# Exploring a nanobody interface, side chain by side chain

The target is a bacterial YdeI/OmpD-associated family protein.

Target sequence: MPGYLRQALEERGLMDAYQARPPYQRNDYVGWIDRAKRSETKVRQLEQMLDELATGDRYMKMPYHAKTAPGGNAPPGARASGLQC

Starting nanobody, numbered sequentially along the chain: QWQLVESGGGLVQAGGSLRLSCTASGFTVSTLAMGWYRQTAGNEREWVAAITKYGVALYADSVKGRFTISRDNAKNTVYLQMNSLKPEDTAVYYCAALRASRDDDDYYELYWGQGTPVTVSS

A model of the two together, with the target as the first chain:
């Protein structure tokens, strides 16, 4: 977890919401934001993650349901990092 | 009409400090990400620092630990505190407003200030 991402989650009070996400979502958020080469992209992606954690009903702009997520909550046609095994 | 006005640039000795200010009119600085860029002759503008609409600061590696971006919402102003300045920090510094919000478009649009020159002498 890069320090700027930890700080963002803590300052917004969203660390618990982040930790409640499935591991693939947590890894995808961090990798997506950290891989951005342009600062404007990194800023937008960071703001999108924070917005989605705050509402709790989106993942990468797709619907997400935050109950006992047995894996059935992945949005249809989402680009899966489903090779995460 | 959006406007950004930078101030605080000047001549400083290496190792010195400057604080740049960027005052916005036409919009509220806390509603979008703000950034500082710099440019030397013959080169593209280089990103220096950004502050998200949530107040989270990001820095280029070349300035990390020496520069601090901050925001005063009451004054509608963004600051860049530059410490431990080096001759290679010599540039024209530009404030920018970033239109990189989540759902507005598929591209970034930058509103630029006029720039404030900074010269660091050795």
């Amino acid at each position: 977890m890069p320090g700027y991402l930890r700080q963002a989650l803590e300052e917004r009070g969203l660390m618990d919401a982040y930790q409640a996400r499935p591991p693939y979502q947590r890894n995808d958020y961090v990798g997506w934001i950290d891989r951005a080469k342009r600062s404007e992209t990194k800023v937008r992606q960071l703001e999108q993650m924070l917005d989605e954690l705050a509402t709790g009903d989106r993942y990468m702009k797709m619907p997400y349901h935050a109950k006992t997520a047995p894996g059935g909550n992945a949005p249809p046609g989402a680009r899966a990092s489903g090779l995460q095994c | 009409q959006w406007q950004l006005v930078e101030s605080g640039g000047g001549l400083v000795q290496a190792g010195g400090s400057l604080r740049l200010s960027c005052t916005a009119s036409g919009f509220t600085v806390s509603t979008l990400a703000m950034g500082w860029y710099r440019q030397t002759a013959g080169n593209e503008r280089e990103w220096v620092a950004a502050i998200t609409k949530y107040g989270v600061a990001l820095y280029a590696d070349s300035v990390k630990g020496r520069f601090t971006i901050s925001r005063d919402n009451a004054k509608n102003t963004v600051y860049l505190q530059m410490n431990s300045l080096k001759p290679e920090d010599t540039a024209v510094y530009y404030c920018a407003a970033l239109r990189a919000s989540r759902d507005d478009d598929d591209y970034y649009e930058l509103y630029w200030g006029q720039g404030t020159p900074v010269t660091v002498s050795s």

Every structure and verdict here is a computational prediction, with no experiment behind it.

## CDR3 and CDR2 along the target's helices

What does L110P do in the nanobody's CDR3 loop?

Prediction: The variant is expected to be a much stronger binder than the starting design. Pro110 rests against target Glu40, as leucine did. Elsewhere, binder Asp106 gains a salt bridge to target Lys61, binder Tyr108 a hydrogen bond to target Glu47, and binder Leu58 contact with target Lys42, while binder Leu98 and Tyr108 leave Glu40. Proline restricts the backbone and may set the loop in a better shape. This becomes the parent, the design that new variants build on and are compared with.

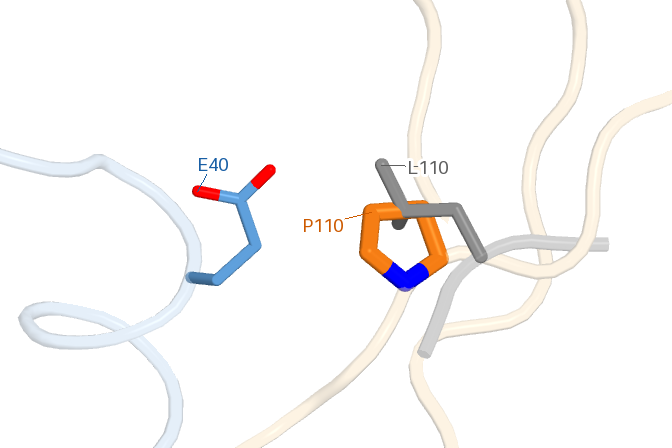
L110P beside target Glu40, with the old side chain gray, the new one orange and the target blue. Each close-up shows one of several predicted models, with close polar atoms joined by dashes; the text counts only contacts that most of the models share.

How does L98N/Y108F fare?

Prediction: It comes out far behind, with no reliable placement on the target. In the parent, Leu98 touches target Val43, and Tyr108 lies along target Val43, Arg44 and Glu47. Losing a hydrophobic contact, the hydrogen bond to Glu47, or both could be responsible.

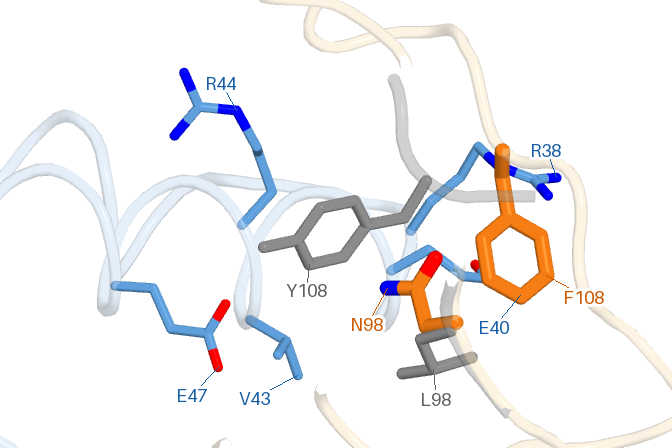
L98N/Y108F laid onto the parent's pose, near target Glu40, Val43, Arg44 and Glu47.

What about V56T/L98Y, one mutation each in CDR2 and CDR3?

Prediction: The pair is predicted to be helpful. Thr56 keeps valine's contact with target Ala8 and trades the one with Arg12 for a hydrogen bond to Glu11. Tyr98 still covers target Val43, but also reaches Glu40 and hydrogen-bonds to Ser39. Both new hydroxyls find partners, so neither mutation can take sole credit. Both join the parent.

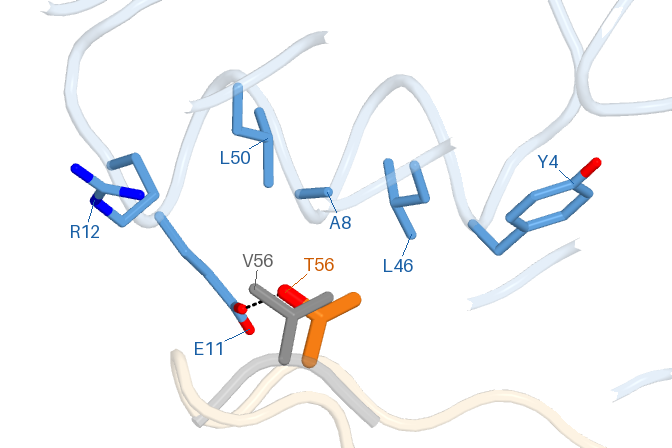
V56T among target residues including Ala8, Glu11 and Arg12.

## The contacts around target Glu47 and Asp51

What happens with K53L/Y54W?

Prediction: A much weaker binder is expected, and no dependable complex emerges. The parent's Lys53 forms a salt bridge with target Asp51, while its Tyr54 hydrogen-bonds to the same acid and nestles against target Arg12, Glu47 and Leu50. Leucine has no charge and the bulkier tryptophan no hydroxyl, so Asp51 probably loses both partners.

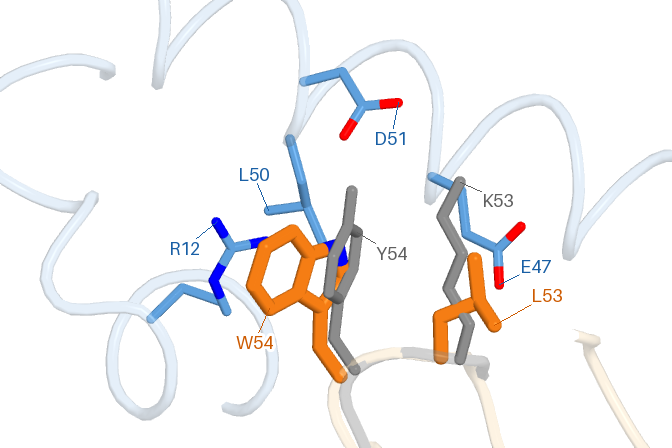
K53L/Y54W superimposed on the parent's pose, with target Arg12, Glu47, Leu50 and Asp51.

Where does Y54R/Y98H land?

Prediction: It lands far behind the parent, with an uncertain binding position. The mutations replace two tyrosines that combine packing with a hydrogen bond, to target Asp51 and Ser39 respectively. Flexible arginine and shorter histidine may not reproduce that geometry.

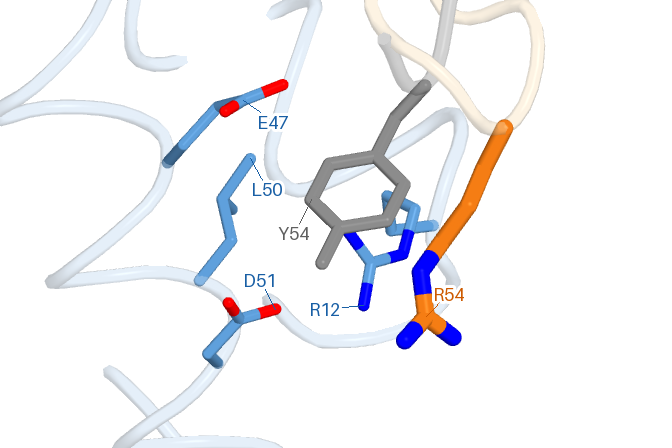
Y54R with target Arg12, Glu47, Leu50 and Asp51.

What is the effect of K53N/A57Y?

Prediction: The combination is predicted to be very harmful, leaving no trustworthy docking arrangement. Neutral asparagine cannot replace Lys53's salt bridge to target Asp51. Binder Ala57 only grazes target Tyr4, and a large ring there might be hard to accommodate. Either mutation could drive the result.

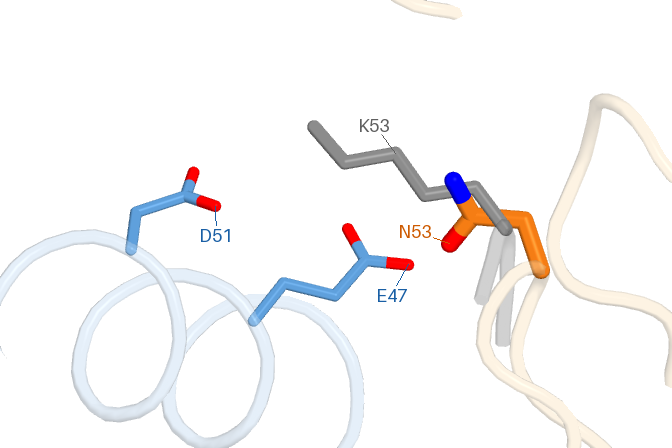
K53N next to target Glu47 and Asp51.

## The nanobody's tyrosines

How does Y98T/Y107R compare with the parent?

Prediction: It is expected to bind far more weakly, and its position on the target is unresolved. Threonine is probably too short to span target Ser39, Glu40 and Val43 as Tyr98 does. Binder Tyr107 merely brushes target Arg38 and Arg44, but an arginine there could be repelled by them.

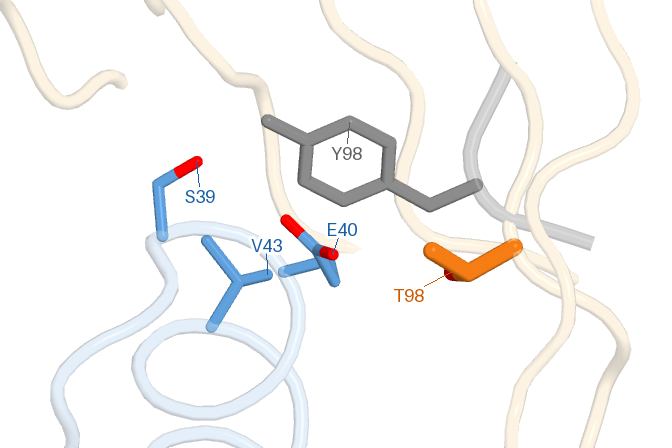
Y98T facing target Ser39, Glu40 and Val43.

What follows from Y54G/Y108P?

Prediction: This variant falls far behind and cannot be placed with confidence. Two packed rings disappear, along with their hydrogen bonds to target Asp51 and Glu47. Glycine may also loosen CDR2, while proline may distort CDR3.

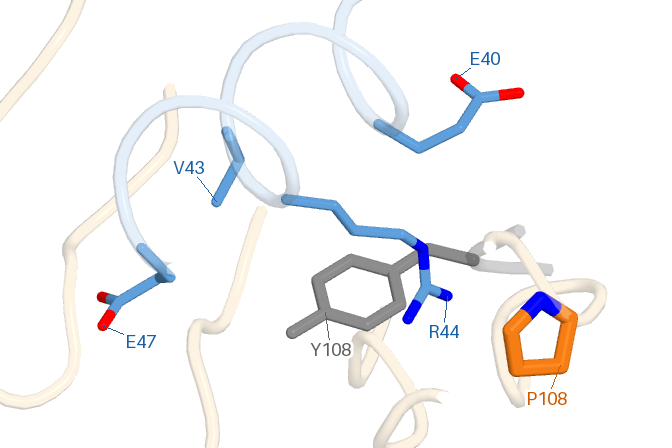
Y108P alongside target Glu40, Val43, Arg44 and Glu47.

And Y54D by itself?

Prediction: The mutation is predicted to be very harmful, with no convincing bound structure. Aspartate gives up the ring that meets target Leu50 and would bring negative charge near target Glu47 and Asp51. Lost packing and repulsion are both plausible causes.

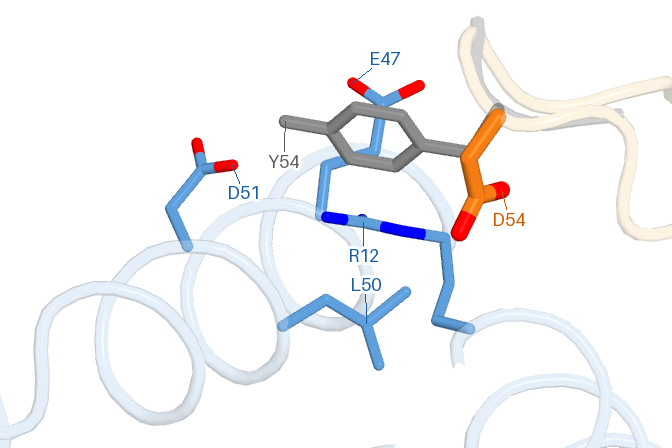
Y54D overlaid on the parent's pose, with target Arg12, Glu47, Leu50 and Asp51.

What does Y108F do alone?

Prediction: It is expected to give a weaker binder. Phe108 keeps the contacts with target Glu40, Val43 and Arg44, but loses the hydrogen bond to Glu47. Since only a hydroxyl is removed, that bond appears useful. The setback is smaller than for L98N/Y108F, suggesting that L98N contributed there, although the parents differ.

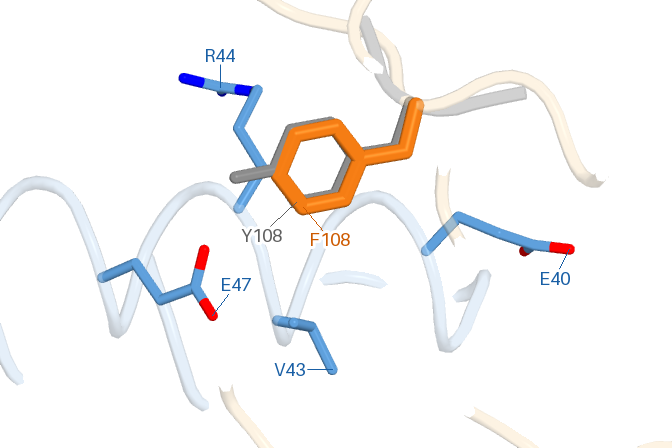
Y108F against target Glu40, Val43, Arg44 and Glu47.

## CDR2 and the surface from target Tyr4 to Leu50

How does the interface respond to L58P?

Prediction: The variant comes out far behind, without a reliable complex. Leu58 sits against target Tyr4 and Lys42. Proline has less reach and no backbone amide hydrogen, so it may both lose this packing and disturb the nanobody's local fold.

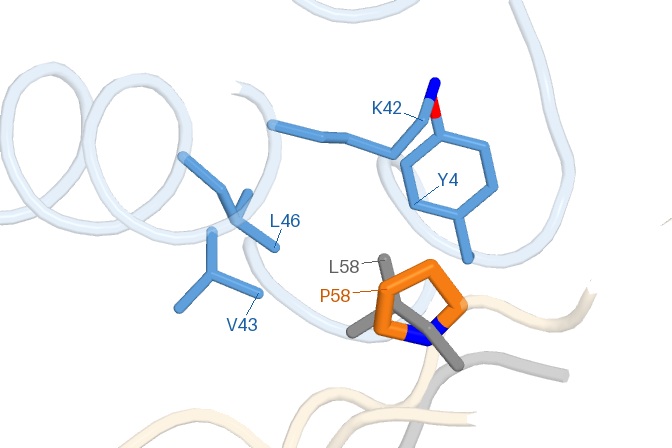
L58P near target Tyr4, Lys42, Val43 and Leu46.

What comes of T52I/A57P?

Prediction: A much stronger binder is expected. Where Thr52 touched only target Glu47, Ile52 also reaches Val43 and Leu46, hydrophobic partners that suit its hydrocarbon side chain. Pro57 just skims target Tyr4 and Gln7, though it may shape the loop, and neighboring binder Thr56 gains contact with Gln7. The two mutations' contributions cannot be separated, and both pass into the parent.

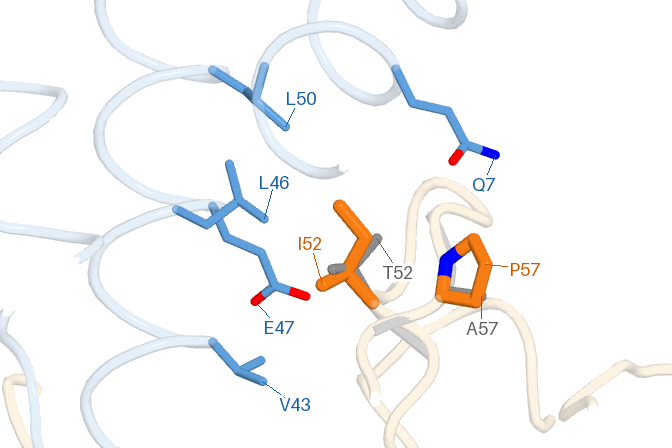
T52I/A57P with target Gln7, Val43, Leu46, Glu47 and Leu50.

How does Y54R fare alone on this parent?

Prediction: It is predicted to be very harmful. Arg54 retains contact with target Arg12 and Leu50, adds a backbone hydrogen bond with Arg12, and swaps the hydrogen bond to Asp51 for a salt bridge. It leaves target Glu47, which gains a salt bridge to binder Lys53. These contacts do not readily explain the drop; perhaps tyrosine's rigid shape matters more than added charge pairs.

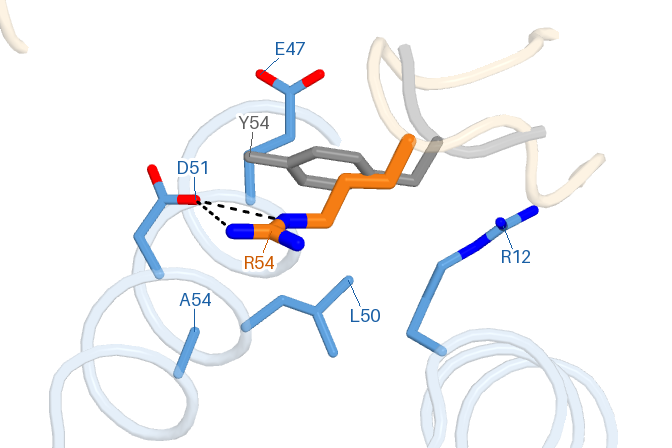
Y54R amid target Arg12, Glu47, Leu50 and Asp51.

What about two new rings, T56Y/L58F?

Prediction: The pair comes out far behind the parent. Tyr56 keeps target Gln7 and Ala8 and adds Tyr4, but forfeits the hydrogen bond to Glu11. Phe58 stays on target Tyr4 and exchanges Lys42 for Leu46. Binder Tyr54 and Asp106 also lose packing against target Glu47 and Arg44 respectively, so the extra bulk may shift the wider interface.

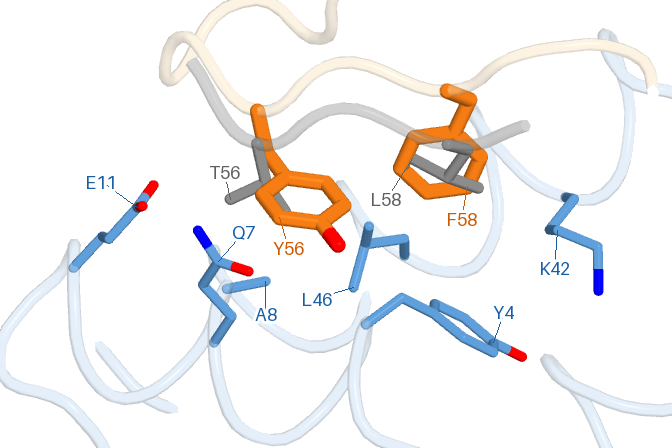
T56Y/L58F beside target Tyr4, Gln7, Ala8, Glu11, Lys42 and Leu46.

## Around target Arg44 and Lys61

What does Y98D change?

Prediction: The variant is expected to be a much weaker binder. Asp98 forms a salt bridge with target Arg44 but abandons tyrosine's contacts with Ser39, Glu40 and Val43. Meanwhile, binder Asp106 loses its packing and backbone hydrogen bond with Arg44 and its salt bridge to target Lys61. The new charge pair apparently cannot repay those losses.

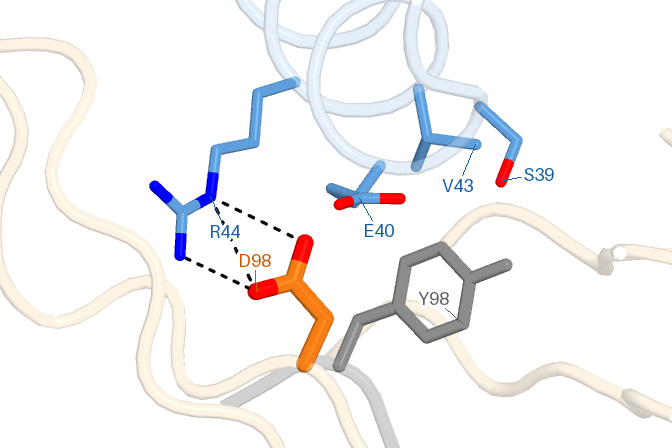
Y98D with target Ser39, Glu40, Val43 and Arg44.

Where does Y54N/D106E leave the design?

Prediction: Together these mutations are predicted to be very harmful. Asn54 touches only target Arg12, giving up Glu47, Leu50 and Asp51. The longer Glu106 keeps the salt bridge to target Lys61 but loses aspartate's hold on Arg44. Binder Leu58 also moves from target Lys42 to Leu46. Either mutated site could account for the decline.

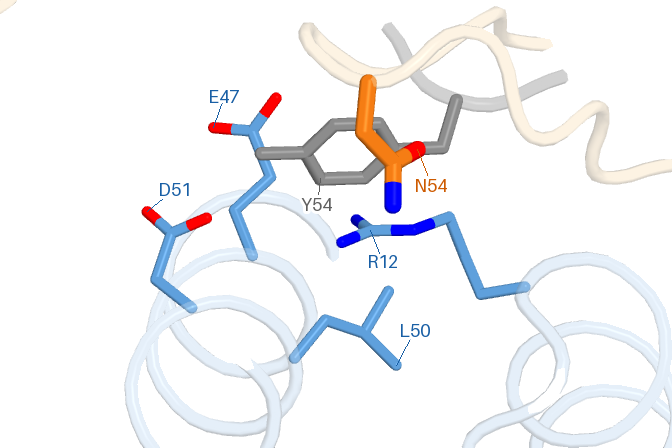
Y54N near target Arg12, Glu47, Leu50 and Asp51.

## The whole interface

The best design overall carries T52I/V56T/A57P/L98Y/L110P. Its interface is modelled with confidence, and it is expected to be a much stronger binder than the starting nanobody.

Final sequence: QWQLVESGGGLVQAGGSLRLSCTASGFTVSTLAMGWYRQTAGNEREWVAAIIKYGTPLYADSVKGRFTISRDNAKNTVYLQMNSLKPEDTAVYYCAAYRASRDDDDYYEPYWGQGTPVTVSS

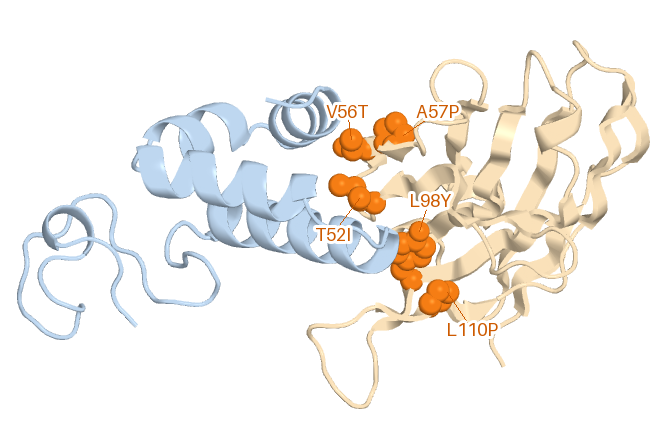
The final complex, with the target pale blue, the binder pale orange and side chains that differ from the start as orange spheres.

The predictions favor a binder that packs against the target's helices while supplying partners for their polar groups. Tyrosines at binder positions 54, 98 and 108 do both, hydrogen-bonding to target Asp51, Ser39 and Glu47. A positive Lys53 meets target Asp51, and a short, acidic Asp106 pairs with target Arg44 and Lys61. Framework Tyr37 and Trp47 also meet the target around Ser39, though no variant tests them.

In CDR2, the favored design has aliphatic side chains at 52 and 58 and a small hydrogen-bonding residue at 56. Proline is favored at binder position 110 and, in combination with Ile52, at 57.

The predictions argue against replacing binder Tyr54, removing the hydroxyl of Tyr108, or placing aspartate at 98 or proline at 58. On evidence from paired mutations only, they also disfavor losing Lys53, lengthening Asp106, and putting rings at both 56 and 58. Here, a well-seated tyrosine is predicted to be worth more than a new salt bridge in its place.